# Tuning a minibinder against a bacterial DUF4065 domain-containing protein

An arginine on one of the target's helices was the most distinctive residue of this site, hydrogen-bonding to the binder's backbone where a helix gave way to a loop. The target was a bacterial DUF4065 domain-containing protein, and the binder was an 86-residue minibinder.

Target sequence: MERTELVKAAMAAGGPDATYGPAQLQKLFFLIDREIASLVDGPVFQFNPYDYGPFDSEVYDTVGELQVNGSAVVDHSQRFRTYSLTPQGYHEGAAILQQMSGDARHFIERAASWVRSVSFQEMVSAIYKQYPDMKANSIFKE

Starting binder sequence: MIVFKILNKIEKKLEKEGFVKSAKKIVKSYRKQLKKNYSDKELDEEKKDLKESILFMLELVEYFVIDEEKEKTVEELKKLVDKKLN

In silico complex, binder last:
């Protein structure tokens, strides 16, 4: 899949009103690339271990492309950036998601729900326990 | 080692119940991660971390599941893990 198509589909999987923080996006696309790469003709990113686990800055660049195209919003008005789809981006992403295999769609929907439902600390801890190769440059405590 | 005995049981159960290839691959990939990143001594220690990571692995397996029988199978496997790594 193209990066912009996967990002729209996965963000739409959280629902029409979903917002994502930076770490939530990183872990969502890390899970997709690591566990369902074959179902999405991926991996589409290249995650390396960083301060708080897997990271690829091109995830954010892709949302930036979607914002230029009118499909996403990067909101800087709060203490931390938030990322969301516009109504146009949501309808595009939901259509892409429905065209994916059932296995890919169900995994993405549940992974999107998970990253949005847990604290930053819970998310980093779970990823490190599941993917210990991503701890190499960690500064995470506890 | 009890962790690998548990993973063997999980793999056999997922195969017998006809879980999709991607779900079975999660268990195989997790086994490889454990072997690559932990010593035998670290794996012999019964820690909350090993129990928690196997339970998260099973949650990822459950992400592929859409029918009640397989949901029950995953819940039974979670209970087995909870019991064996208590």
């Amino acid at each position: 899949m193209e990066r912009t198509e996967l990002v729209k589909a996965a963000m739409a999987a959280g629902g029409p009103d979903a917002t994502y923080g930076p770490a939530q996006l990183q872990k969502l696309f890390f899970l997709i690339d690591r566990e369902i790469a074959s179902l999405v003709d991926g991996p589409v990113f290249q995650f390396n271990p960083y301060d708080y686990g897997p990271f690829d800055s091109e995830v954010y660049d892709t949302v930036g492309e979607l914002q230029v195209n009118g499909s996403a919003v990067v909101d800087h008005s709060q203490r931390f950036r938030t990322y969301s789809l516009t109504p146009q981006g949501y309808h595009e992403g939901a259509a892409i998601l429905q065209q994916m295999s059932g296995d890919a769609r169900h995994f993405i929907e549940r992974a999107a729900s998970w990253v949005r439902s847990v604290s930053f600390q819970e998310m980093v801890s779970a990823i490190y326990k599941q993917y210990p190769d991503m701890k190499a440059n960690s500064i995470f405590k506890e | 080692m009890i962790v690998f005995k548990i993973l063997n049981k999980i793999e056999k159960k997922l195969e017998k119940e006809g879980f999709v290839k991607s779900a079975k691959k999660i268990v195989k990939s997790y086994r490889k991660q454990l072997k690559k990143n932990y010593s035998d001594k670290e794996l012999d220690e019964e820690k909350k971390d090993l129990k928690e990571s196997i339970l998260f692995m099973l949650e990822l397996v459950e992400y592929f599941v859409i029918d009640e029988e397989k949901e029950k199978t995953v819940e039974e496997l979670k209970k087995l893990v909870d019991k064996k790594l208590n």

Every structure and binding outcome here was predicted by computer, and none was measured in an experiment.

In the starting model, binder helix 4 ran from the target's K129, past its W114 and F107, to that arginine, R110. Binder helix 2 lay against the target's Q130 and the loop carrying P132 and D133. Each round made one or two replacements in the template, meaning the best design up to that point, and was judged against it.

## The end of helix 4 and the face of helix 2

Round 1 made the replacement E62S, and computed binding went up sharply. The binder's E62, near the end of helix 4, had engaged target R110 only through its backbone. Serine kept that hydrogen bond and added one from its side chain. Next door, binder Y63 traded its backbone bond to R110 for one to the backbone of target F107, while binder F56 gained contact with target A126. Glutamate might seem the natural partner for arginine, but it had formed no salt bridge here, and a small residue probably let this turn settle more closely. The variant became the template.

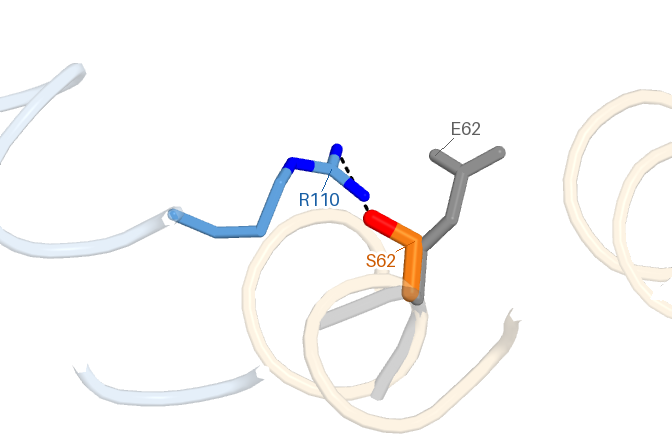
E62S beside target R110, with the old side chain in gray, the new one in orange and the target in blue. Throughout, dashed lines are the polar contacts of just the one model drawn; the text goes by what most predictions agree on, which may be fewer bonds.

In round 2, S29R sent computed binding down. The serine on binder helix 2 had no consistent partner, whereas arginine reached target E35 and formed a salt bridge. Binder F64 and V65 also picked up contacts. However, binder Y30 came off target Q130, binder Q33 lost a hydrogen bond to target D133, and binder V20 left target D103. On this template, the new charge pair apparently cost more than it supplied, and S29 stayed.

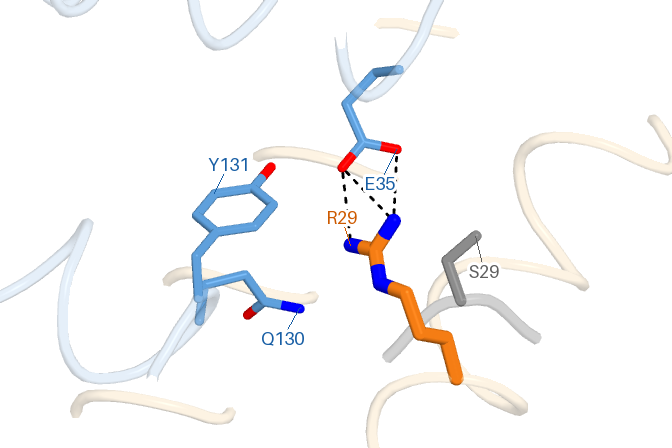
S29R with target E35, Q130 and Y131.

Round 3 tried Y30F, and computed binding fell steeply. Both rings rested against target Q130 from helix 2, so the local contact looked unchanged. Farther away, binder S53 gained a hydrogen bond to the backbone of target K129, and binder V20 lost target D103. The tyrosine hydroxyl evidently mattered, though these contacts did not explain why. The template kept Y30.

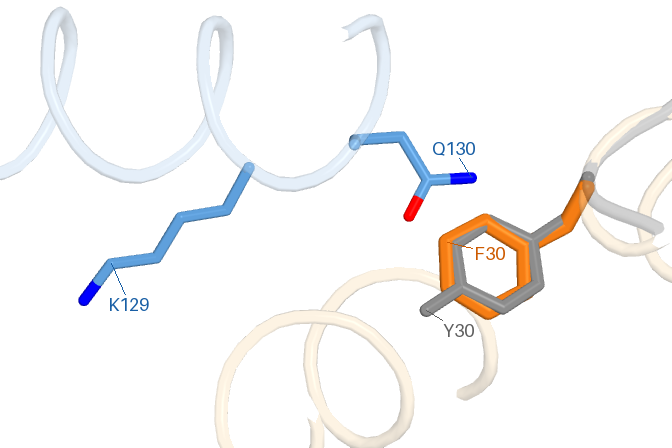
Y30F with target K129 and Q130.

Round 4 combined L60H and S62A, and computed binding went far down. In the template, L60 on helix 4 lay against target F107 and Q130, and binder S62 hydrogen-bonded to target R110. The variant could not be placed reliably on the target, so its contacts were unknown. Histidine would have brought polarity to a hydrophobic contact, and alanine removed the serine hydroxyl. Either or both could have been responsible, and neither was kept.

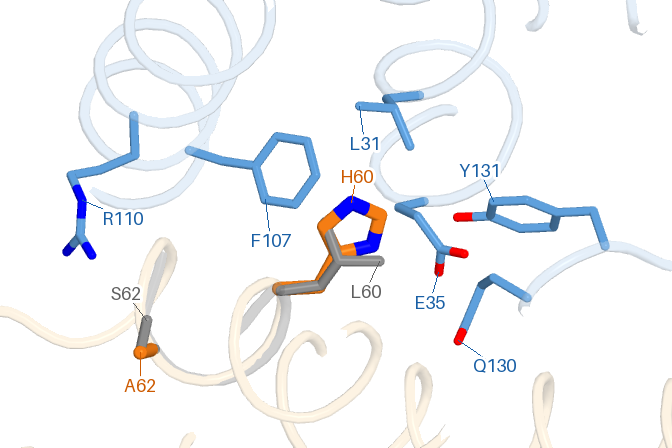
L60H and S62A laid onto the template's pose, among target L31, E35, F107, R110, Q130 and Y131.

With Q33Y in round 5, computed binding dropped heavily. The glutamine on helix 2 had nestled against target P132 and D133, hydrogen-bonding to both the backbone and side chain of the aspartate. No dependable binding geometry emerged for the tyrosine variant. A flexible amide plausibly suited this loop better than a bulky, rigid ring, and the glutamine remained.

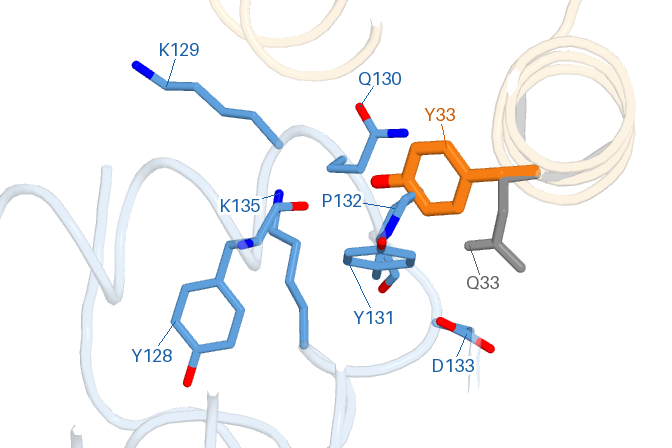
Q33Y laid onto the template's pose, near target Q130, Y131, P132 and D133.

## The rim of the interface

Round 6 introduced S22T, and computed binding went down by a large margin. The serine on helix 2 had only grazed target L39, while threonine made a fuller contact with it. That gain did not account for the result. One possibility was that a beta-branched side chain, which tends to sit poorly in helices, disturbed the binder's local shape. The template was unchanged.

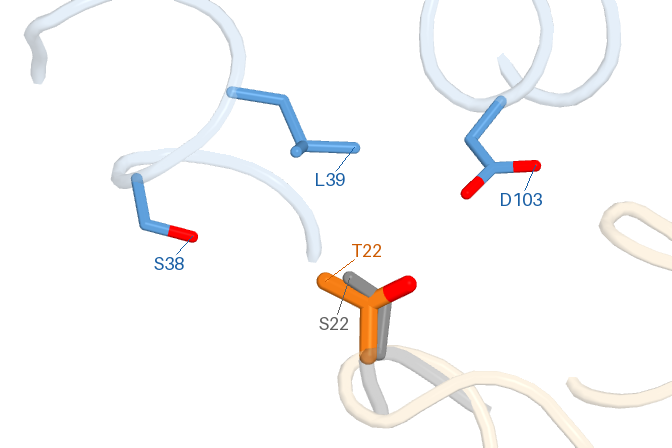
S22T with target S38, L39 and D103.

Round 7 brought E59Q, and computed binding rose. The glutamate on helix 4 had formed a salt bridge with target R110. Glutamine gave that up and merely brushed target W114. Meanwhile, the backbone of binder Y63 regained its hydrogen bond to R110, and binder L60 lost contact with target Q130. A reasonable reading was that removing the charge freed the arginine to engage the end of the helix, where exposed carbonyls make good partners for it. Q59 joined S62 in the template.

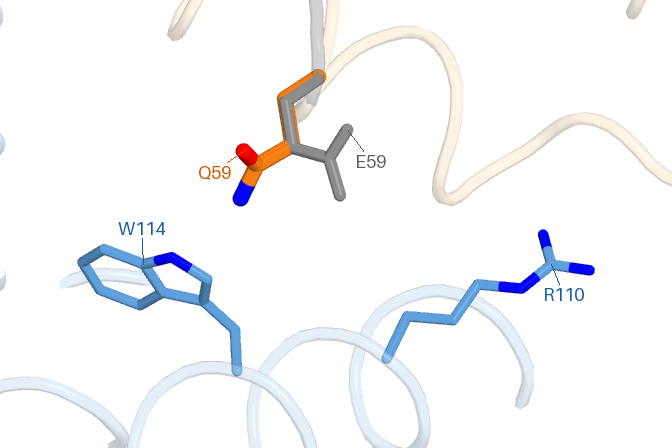
E59Q with target R110 and W114.

Round 8 applied S29R to this newer template, and computed binding held about level. Where serine had skimmed target E35, arginine lay along it, formed a salt bridge and hydrogen-bonded to its backbone. Binder Q33 gained a bond to the backbone of target Q130, and binder L60 reached target E35. The losses of round 2 did not recur, which may explain why the replacement was now tolerated. Still, the extra contacts brought no clear benefit, and the variant was set aside.

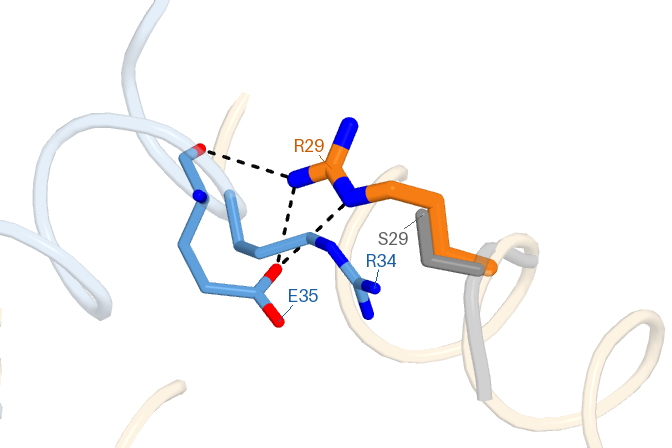
S29R with target R34 and E35.

Round 9 paired S29R with E46N, and computed binding went up. Binder R29 engaged target E35 as in round 8 and also bonded to the backbone of target R34. In the binder loop before helix 4, E46 had lacked a stable partner, whereas asparagine settled against target F140. Binder L60 recovered target Q130, and binder E52 stopped packing against target K129 but kept its salt bridge.

Since S29R alone had been neutral on the same template, the comparison pointed to E46N, at least in the presence of R29. A shorter, uncharged side chain was probably an easier neighbour for a phenyl ring. Both replacements were carried forward.

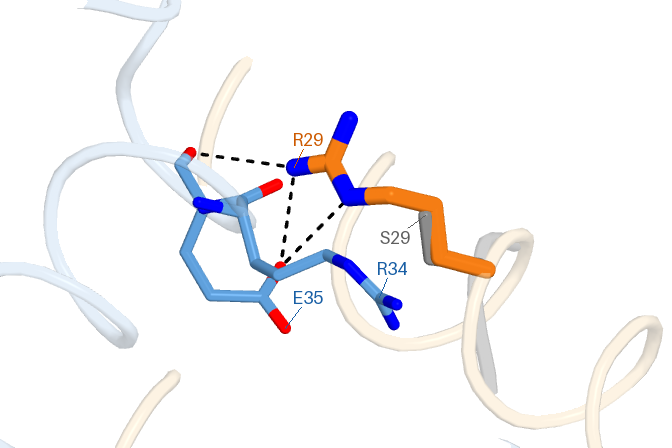
S29R, one of the paired replacements, with target R34 and E35.

## The central contacts of helices 2 and 4

In round 10, R29S and Q33Y together drove computed binding far down. Serine surrendered the arginine's contacts with target R34 and E35. Tyrosine preserved the kinds of contact that glutamine had made with target P132 and D133, but binder N37 lost P132, and binder D49 lost its packing and salt bridge with target K129. New packing by binder E52 and L60 did not compensate. Round 5 made the tyrosine the likelier cause, although R29S was never tested alone on this template. Neither was adopted.

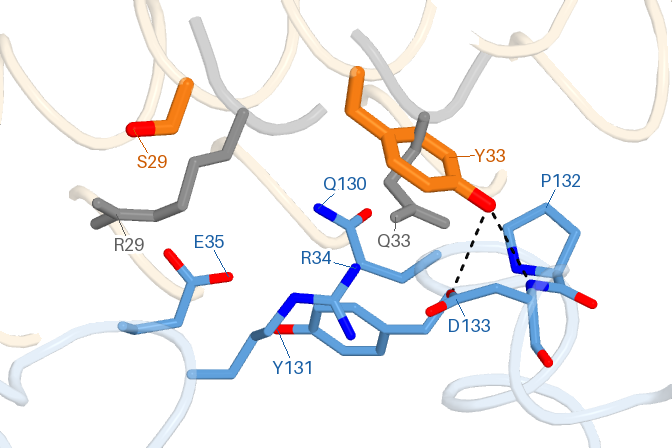
Q33Y and R29S with target R34, E35, P132 and D133.

Round 11 made L50D and F56M, and computed binding plunged. Both positions were on helix 4, where L50 had touched target F140 and F56 had spanned target W114, A126 and Q130. The variant's placement was too uncertain to yield contacts. Aspartate would have put a charge beside a hydrophobic ring, and methionine lacked the flat face of phenylalanine. Their effects could not be separated, and the pair was dropped.

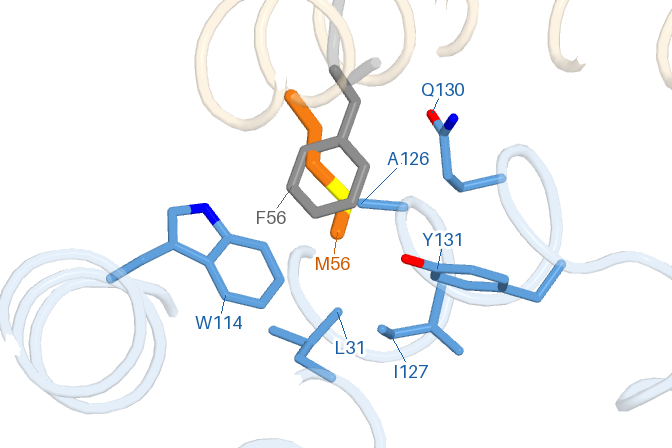
F56M among target L31, W114, A126, I127, Q130 and Y131.

Round 12 changed only F56V, and computed binding again went down sharply. With the ring gone from between target W114, A126 and Q130, the binder had no trustworthy position in the model. Valine was probably too short to fill that space, besides being less comfortable in a helix. This single replacement supported the importance of F56, which was retained.

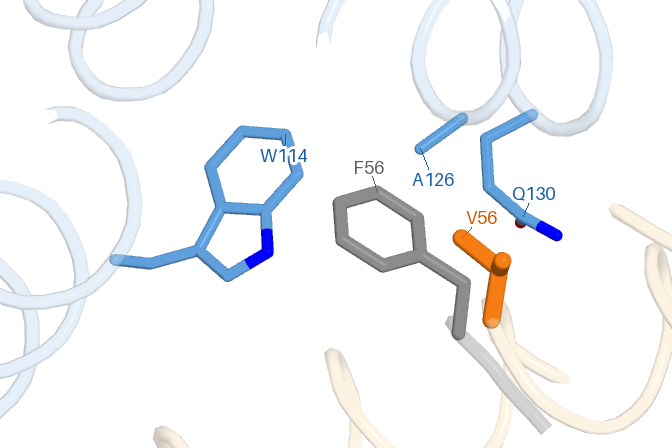
F56V with target W114, A126 and Q130.

Y30H and Q59Y came together in round 13, and the drop in computed binding was large. Histidine stayed against target Q130 and added hydrogen bonds to its side chain and backbone. The new tyrosine leaned on target W114, which glutamine had hardly reached. Elsewhere, binder I26 lost target E35, binder L60 lost target L31, and binder Y63 lost its backbone bond with target F107. The local gains may have shifted the wider interface out of alignment, but neither replacement could be singled out. The template stood.

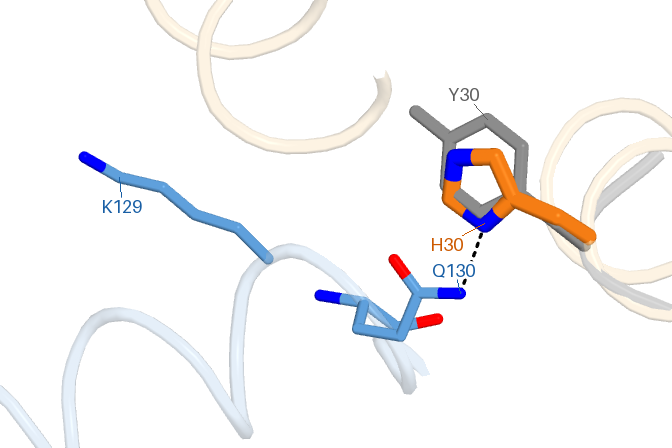
Y30H with target K129 and Q130.

## The target's F107 patch and P132 loop

Round 14 tested F64Y, which lowered computed binding greatly. At the end of helix 4, phenylalanine had sat among target I36, D103 and F107. The tyrosine variant gave no reliable arrangement of the complex. Its hydroxyl may have lacked room, or been buried without a suitable hydrogen-bond partner. F64 stayed.

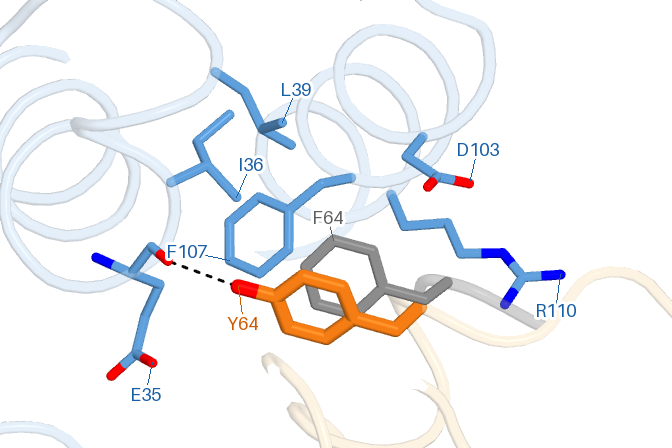
F64Y among target E35, I36, L39, D103, F107 and R110.

Round 15 made the opposite exchange next door, Y63F, and computed binding also went far down. The ring still met target F107, R110 and A111 and now reached W114, but the residue's backbone hydrogen bonds to F107 and R110 disappeared. Target R110 formed a salt bridge with binder E71, while binder V20, I26 and R29 each lost a contact. As round 7 had suggested, a salt bridge to this arginine seemed a poor substitute for backbone bonding. The template kept Y63.

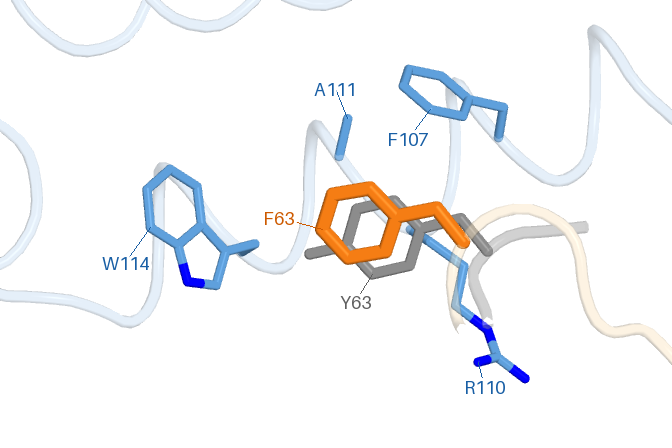
Y63F with target F107, R110, A111 and W114.

After N37Q in round 16, computed binding declined. Asparagine on helix 2 had contacted target P132 and D133, whereas glutamine kept only P132. One turn away, binder Q33 lost its hydrogen bonds to D133 and bonded to the backbone of target Q130 instead. The extra methylene apparently upset the fit of both amides against the loop, and the replacement was not kept.

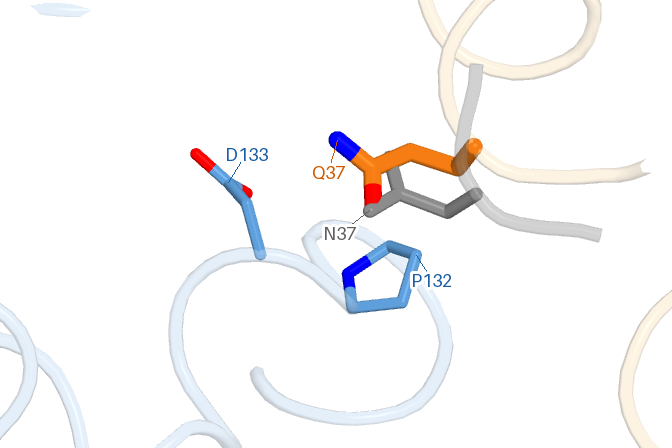
N37Q with target P132 and D133.

## The whole interface

The best design was the template from round 9, carrying S29R, E46N, E59Q and E62S. Its computed binding was far above that of the start, and its interface was predicted with confidence.

Final binder sequence: MIVFKILNKIEKKLEKEGFVKSAKKIVKRYRKQLKKNYSDKELDENKKDLKESILFMLQLVSYFVIDEEKEKTVEELKKLVDKKLN

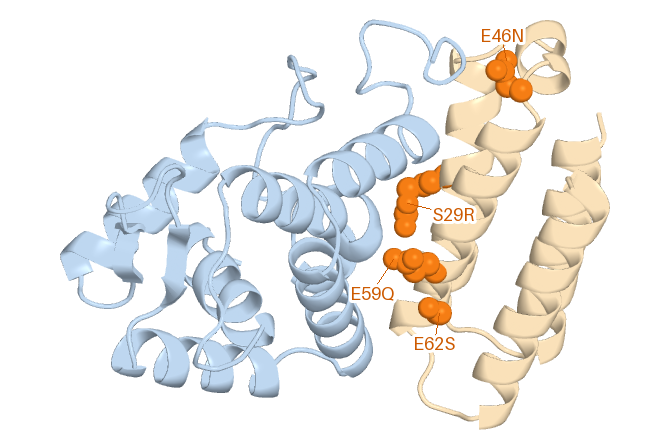
The final complex, with the target in pale blue, the binder in pale orange and the side chains that differ from the start as orange spheres.

The predictions favored a largely hydrophobic face on binder helix 4: F56 against target W114 and A126, L60 against target L31 and F107, and Y63 and F64 around that same F107. Binder L50 met target F140, though it, like L60, was only replaced as part of a pair. Near target R110, uncharged Q59 and small S62 were preferred to glutamates. The final model held that arginine through the backbone of binder S62, Y63 and V65, without the serine side-chain bond seen earlier.

On helix 2, the predictions favored serine at 22, tyrosine at 30 against target Q130, and the amides Q33 and N37 against target P132 and D133. Binder N46 beside target F140 helped when accompanied by R29 facing target E35. Binder D49 and E52 paired with target K129 but were never varied.

The changes to avoid, by these predictions, were shrinking binder F56, enlarging the side chains at 22, 33 or 37, and exchanging phenylalanine and tyrosine at 30, 63 or 64. An added contact was no guarantee of higher computed binding, especially when it came with lost backbone bonds around target R110 or a looser fit at the target's P132 loop.